Mutating a nanobody against an EscE/YscE/SsaE family co-chaperone

The target was an EscE/YscE/SsaE family type III secretion system needle protein co-chaperone, or a domain of it: MTTNEHQRVMDELQALIDDTQQTLRRFETNGMDEQMPVDYEKLLDILDGAIKQQREHTQGMLSR

The starting binder was a 125-residue nanobody: EVQLVESGGGLVQPGGSLRLSCAASGFPVTRYYVSWVRQAPGKGLEWIGRIKAFGNINYNPSLKSLVTISRDNSKNTLYLQMNSLRAEDTATYYCARPLRPGGAPRGSVSGLDYWGQGTTVTVSS

Here is the predicted structure of the unmutated complex.
Amino acid sequence: MTTNEHQRVMDELQALIDDTQQTLRRFETNGMDEQMPVDYEKLLDILDGAIKQQREHTQGMLSR
Amino acid sequence: EVQLVESGGGLVQPGGSLRLSCAASGFPVTRYYVSWVRQAPGKGLEWIGRIKAFGNINYNPSLKSLVTISRDNSKNTLYLQMNSLRAEDTATYYCARPLRPGGAPRGSVSGLDYWGQGTTVTVSS
Repeated sequence: MTTNEHQRVMDELQALIDDTQQTLRRFETNGMDEQMPVDYEKLLDILDGAIKQQREHTQGMLSR
Repeated sequence: EVQLVESGGGLVQPGGSLRLSCAASGFPVTRYYVSWVRQAPGKGLEWIGRIKAFGNINYNPSLKSLVTISRDNSKNTLYLQMNSLRAEDTATYYCARPLRPGGAPRGSVSGLDYWGQGTTVTVSS
């Protein structure tokens, strides 16, 4: 994977993280976290996974 | 692993103010709802409020005018600011969180699984 390809993946992961965080904030503001707690937990899991992928991808870039 | 440690309690005069801290470890405070709860001597547990994972706050309506909950994510710490303190505010103050992410019922103490040791506030002239 080239340097440009690594940066593209990092940018896409950051966008997913930002979008998921915004959605989670809206859930909390609108009370949807209380009305749809399973969906709220799934969104938290998506966020955790995206952050983990971003961290692992950064570590892979640094080890090169 | 999961640990909550309250601090900042002590003796304060009526009308005074106090800020309590809840230092969390073993989990990020941005991933769980964290509640403040108090227990006056000889009384049951009284839910004060909670801060949600992304910053929305629910307060006990009876206490809303007296307290403010805040969080410093970089220090993984919650705060409880209390103003215009009265003798009836004498209590041990706890922070606590549920076992899993997601909503416990608002105002519930029975849904809280991890508790700190508490910090004691005494309001006395």

The site was a helical, largely acidic surface. The binder's CDR1 loop reached target D33, Y40, L44 and D48, and CDR3 reached target E34, E41 and L44. CDR2 gathered around target E28, formed salt bridges with target D33 and E34, and covered a patch around target L24. Numbering is sequential along each chain, not by an antibody scheme.

All structures and binding outcomes here were computed, not measured. Each design mutated the parent sequence, meaning the best binder up to that point.

Owing to R31W and G55A, the predicted complex weakened. Binder R31 had rested on target L44 and formed a salt bridge with target D48, which tryptophan cannot replace, while binder G55 had only grazed target E28. The mutant could not be placed reliably, so any role for the lost charge was an inference.

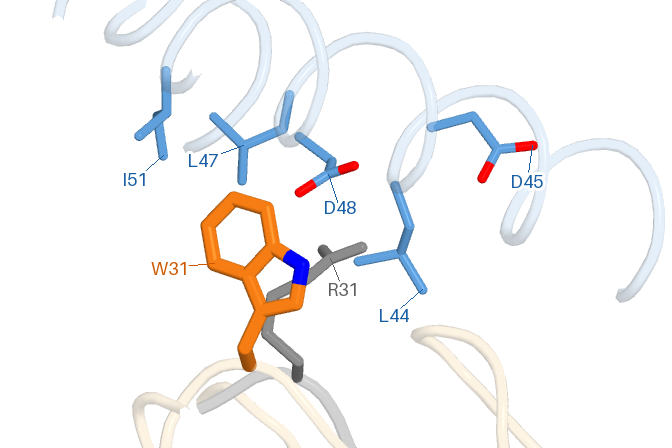
R31W near target L44, D45 and D48, with the old side chain gray, the new one orange and target residues blue. Each close-up shows one of several predicted models, with close polar atoms joined by dashes; the description keeps to bonds found in a majority of the models.

When K52N and R106N were introduced into the parent sequence, predicted binding was weakened. Binder K52 had paired with target D33 and E34, and binder R106 with target E34. No dependable structure emerged, but removing two positive charges plausibly reduced attraction to these acids.

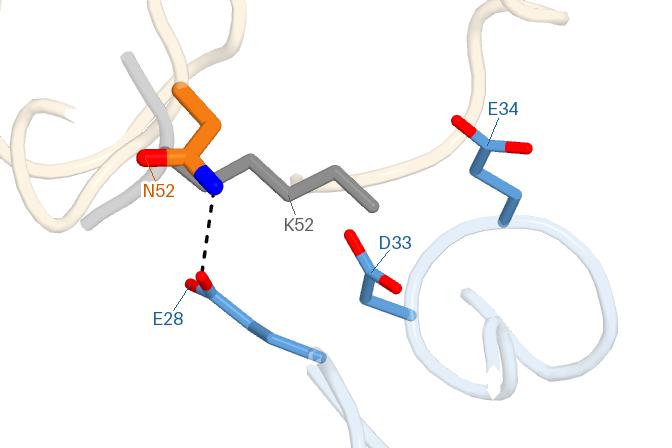
K52N near target E28, D33 and E34.

If Y33N and F54S were engineered into this binder, the target was expected to find it an essentially unchanged partner. Binder N33 gave up the tyrosine's contacts with target D33 and Y40. Binder S54 lost most of the ring's packing, but it and binder N56 each gained a hydrogen bond to target E28, perhaps in compensation. The starting sequence remained the parent.

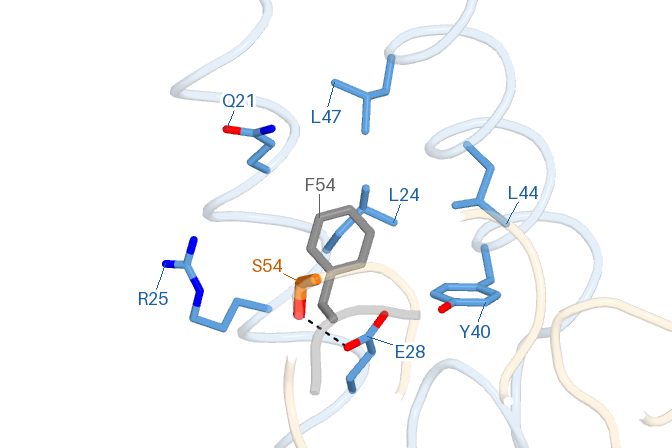
F54S among target Q21, L24, R25 and E28.

With N56Q and R100H, the binder likely ranked alongside the parent sequence, which was retained. Binder Q56 traded a backbone hydrogen bond with target E28 for a bond to the backbone of target T29. Binder H100 lost the salt bridge to target E41, suggesting that this bridge was dispensable or its loss offset.

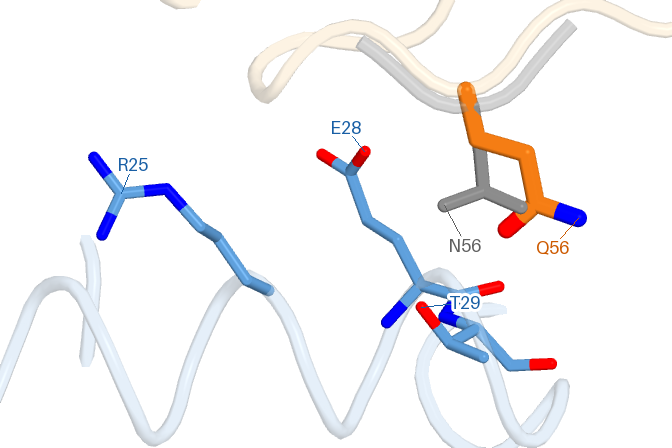
N56Q beside target R25, E28 and T29.

Owing to N56V and R106P, the modelled complex strengthened greatly. Binder V56 lost the backbone hydrogen bond but lay against both target E28 and T29, while binder P106 gave up the salt bridge to target E34. Valine may have suited the nonpolar parts of those side chains, and proline may have stiffened CDR3. Both mutations were carried forward.

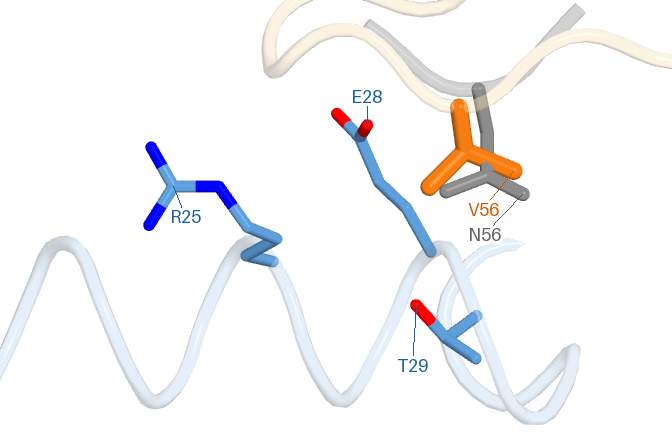
N56V beside target R25, E28 and T29.

When V56E and G102L were introduced into the new parent sequence, predicted binding was greatly weakened. No reliable arrangement was found. Glutamate would have put a negative charge beside target E28, and leucine added bulk where binder G102 had just brushed target Y40.

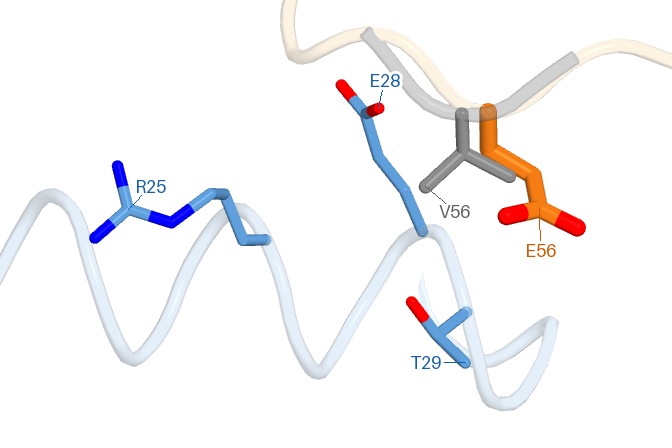
V56E beside target R25, E28 and T29.

If Y33R and F54W were engineered into this binder, the target was expected to find it a far looser partner. Binder R33 gained salt bridges to target D33 and E34, but binder W54 lost packing with target L44 and L47. Binder K52 and V56 also lost contacts, so disturbance of CDR2 may have outweighed the new charge pairs.

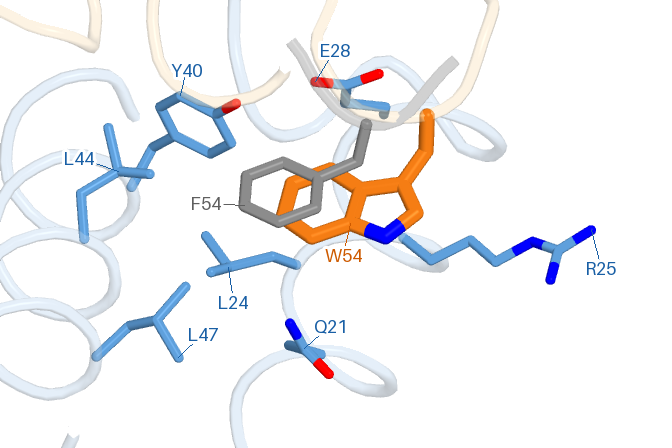
F54W among target L24, R25, E28, L44 and L47.

With Y33A and A104G, the binder likely ranked below the parent sequence. Binder A33 no longer held target D33 or Y40, and binder V56 slipped off target T29, although binder P101 gained packing. Position 104 stayed at the margin of the interface, where glycine may have loosened the loop.

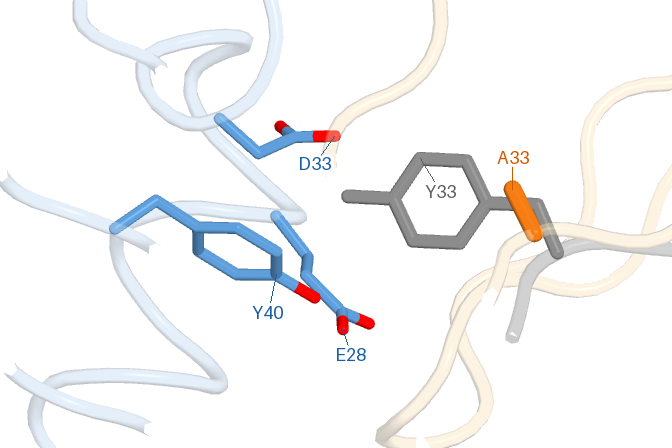
Y33A near target E28, D33 and Y40.

Owing to R31W and V56Y, the predicted complex weakened sharply. The salt bridge to target D48 was again removed, and a large ring replaced the valine lying against target E28 and T29. Either could have hurt, and no trustworthy structure showed which.

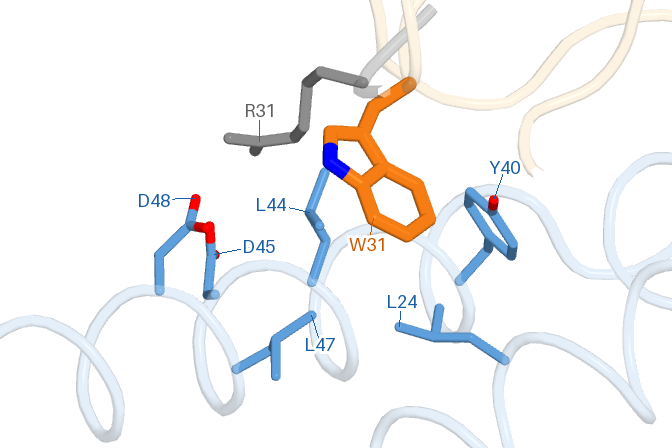
R31W near target L44, D45 and D48.

When F54I and V56I were introduced into the parent sequence, predicted binding was improved. Binder I54 left target L44 and L47 but added target Q21, and binder I56 restored the backbone hydrogen bond to target E28. Binder G103 also gained a main-chain hydrogen bond with target D33. The aliphatic pair may have let the loops seat better, and both were kept.

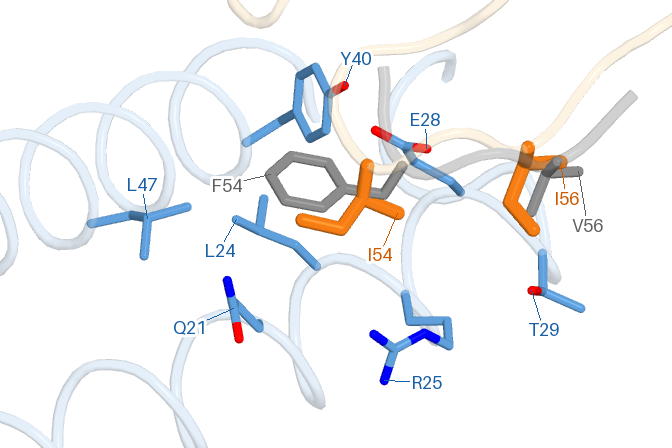
F54I and V56I against target Q21, L24, R25, E28 and T29.

If I54L and R100I were engineered into this binder, the target was expected to find it a much looser partner. The complex could not be modelled with confidence. Leucine was a conservative change at the patch around target L24, whereas isoleucine replaced the charged partner of target E41 with hydrocarbon, chemically the more drastic step.

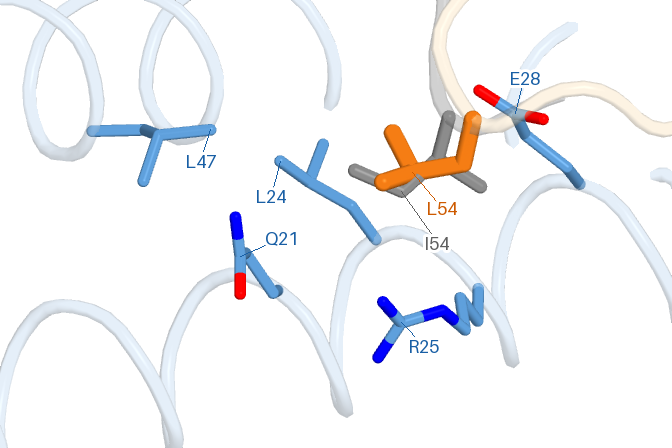
I54L among target Q21, L24, R25 and E28.

With Y33G and G103A, the binder likely ranked far below the parent sequence. Both positions lost their hydrogen bonds with target D33, and binder I56 lost its bond to target E28. Glycine at 103 may have permitted a backbone shape that even a methyl group disfavored.

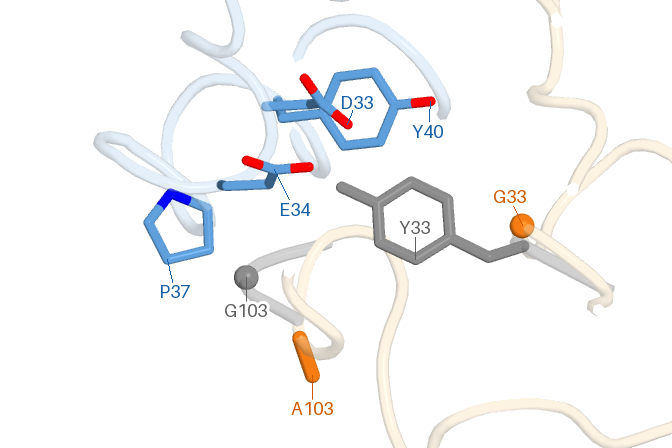
Y33G and G103A near target D33, E34, P37 and Y40.

Owing to K52R and P106G, the modelled complex weakened greatly. Binder K52 had linked target D33, E34 and the backbone of E28, a niche that arginine's broader tip might not fit. Glycine would also have removed proline's restraint on CDR3. The mutant's placement was too uncertain to confirm either idea.

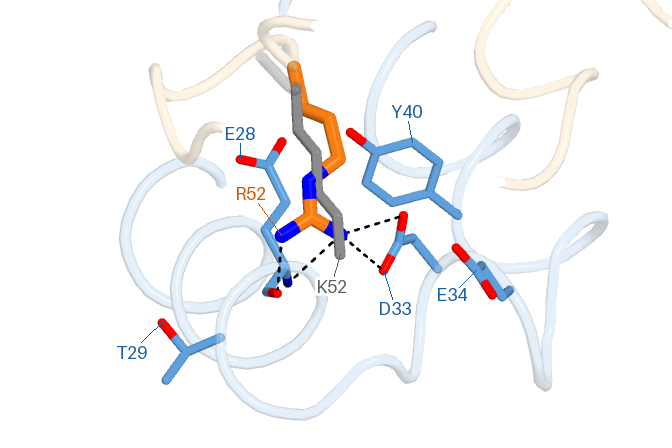
K52R near target E28, D33 and E34.

When G103R and A104N were introduced into the parent sequence, predicted binding was severely weakened. Binder R103 reached target P37 and formed a salt bridge with target E41, but lost the main-chain bond to target D33, while binder N104 remained peripheral. Again, a new charge pair appeared not to repay a lost backbone contact.

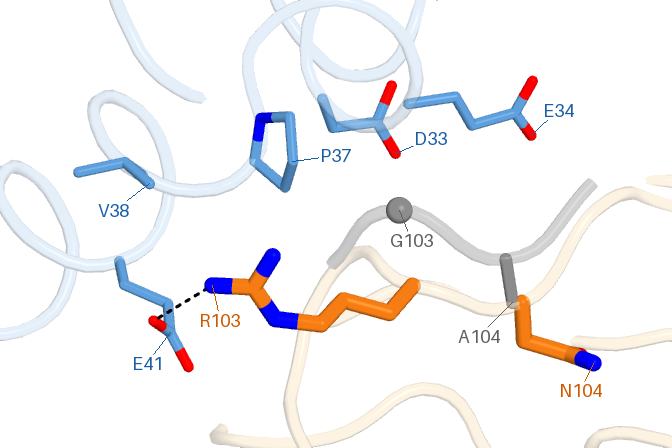
G103R and A104N near target D33, E34, P37 and E41.

If Y33A and I54L were engineered into this binder, the target was expected to find it a tighter partner. Binder A33 lost contact with target D33, and binder L54 touched the same residues as isoleucine, so the contacts did not explain the gain. Each mutation had appeared in a poorer design, which suggested that companion mutations and background mattered. Both entered the parent sequence.

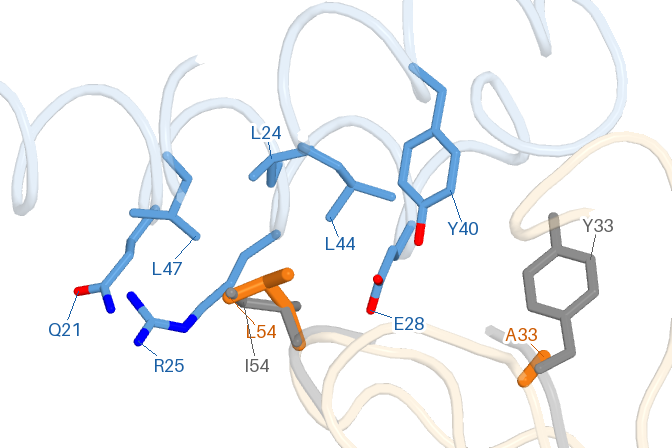
I54L and Y33A with target Q21, L24, R25, E28 and Y40.

With R31Y and P101H, the binder likely ranked far below the parent sequence. Binder Y31 offered target D48 a hydrogen bond in place of salt bridges to target D45 and D48. Binder H101 added contact with target Y40 but lacked proline's rigid ring. Lost charge or lost rigidity could have been responsible.

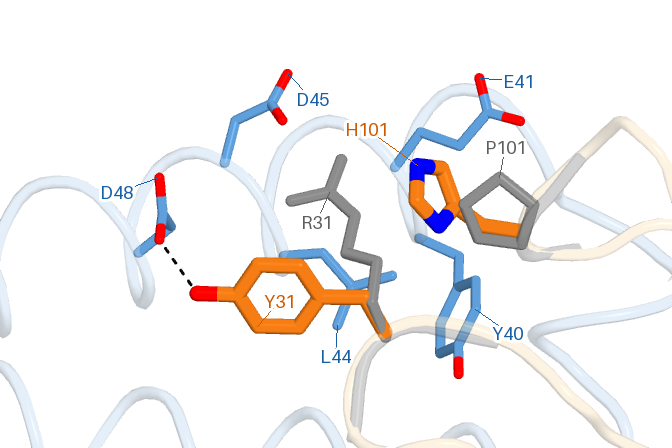
R31Y and P101H along target Y40, E41, L44, D45 and D48.

Owing to G55D and P105R, the predicted complex weakened. Neither position made much contact before or after, but binder I56 lost its backbone hydrogen bond to target E28. Altered loop shape, or an aspartate near an acidic surface, might have accounted for the decline.

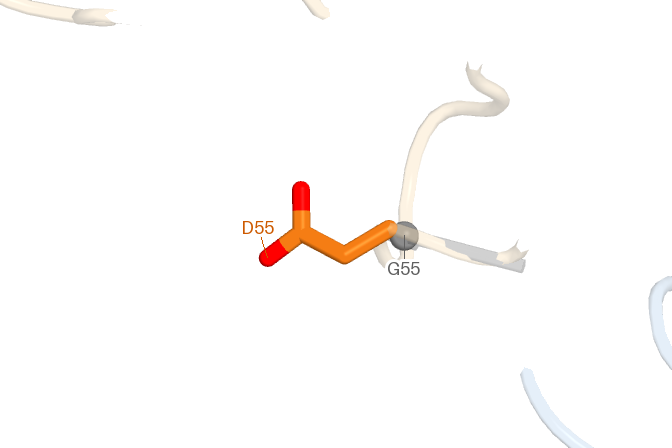
G55D, with no target residue near enough to be drawn.

When R100N and G102V were introduced into the parent sequence, predicted binding was weakened. Target E41 lost both its salt bridge with binder R100 and its hydrogen bond with the backbone of binder G102. Binder V102 nestled against target D33, E34, P37 and Y40, but binder G103 lost its bond to target D33, suggesting a displaced loop.

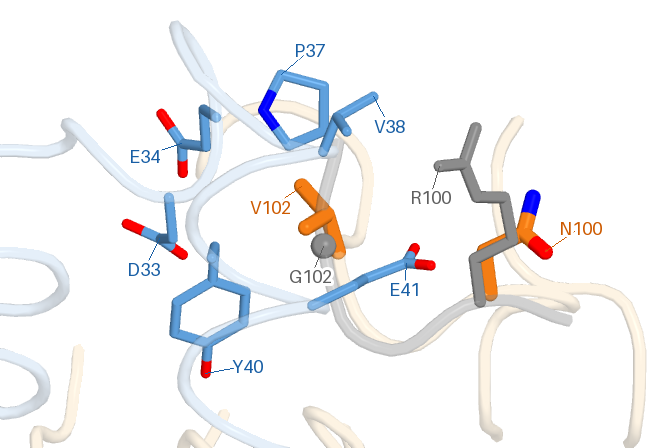
G102V and R100N near target D33, E34, P37, Y40 and E41.

If K52R and R100I were engineered into this binder, the target was expected to find it a far looser partner. Binder R52 kept the salt bridge to target D33 but not to target E34, and binder I100 touched target P37 instead of pairing with target E41. The backbone hydrogen bonds of binder I56 and G103 also disappeared, so both loops seemed less well seated.

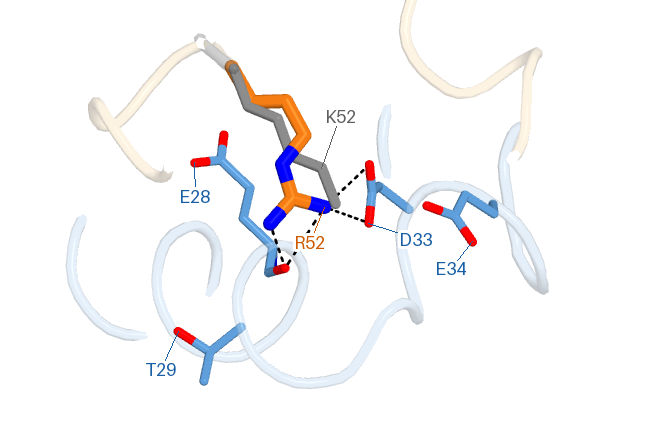
K52R near target E28, T29, D33 and E34.

The best design overall carried Y33A, F54L, N56I and R106P, and was predicted to bind far better than the start, with a confidently modelled interface: EVQLVESGGGLVQPGGSLRLSCAASGFPVTRYAVSWVRQAPGKGLEWIGRIKALGIINYNPSLKSLVTISRDNSKNTLYLQMNSLRAEDTATYYCARPLRPGGAPPGSVSGLDYWGQGTTVTVSS

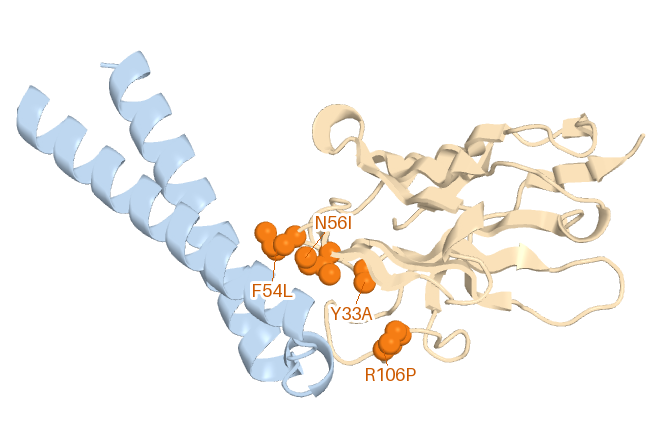
The whole final complex, with the target pale blue, the binder pale orange and side chains that differ from the start as orange spheres.

The predictions favored positive charge at particular binder positions: R31 facing target D45 and D48, K52 between target D33 and E34, and R100 facing target E41, although one design tolerated histidine at 100. Binder R50 also paired with target E34 but was never varied. They favored medium aliphatic side chains in CDR2, with leucine at 54 over target Q21, L24 and R25, isoleucine at 56, and backbone hydrogen bonds to target E28. In CDR3, the preferred binder had P101 on target E41 and L44, glycines at 102 and 103 whose backbones bonded to target E41 and D33, and proline at 106. Tyrosine at binder position 33 was not required.

Because mutations came in pairs, the cautions are tentative. The predictions disfavored designs with an aromatic residue at binder position 31, a replacement for K52, an acid at 55 or 56, isoleucine at 100, or a side chain at 102 or 103. Even against this acidic target, they favored keeping the loops' backbone hydrogen bonds over adding arginines for new salt bridges.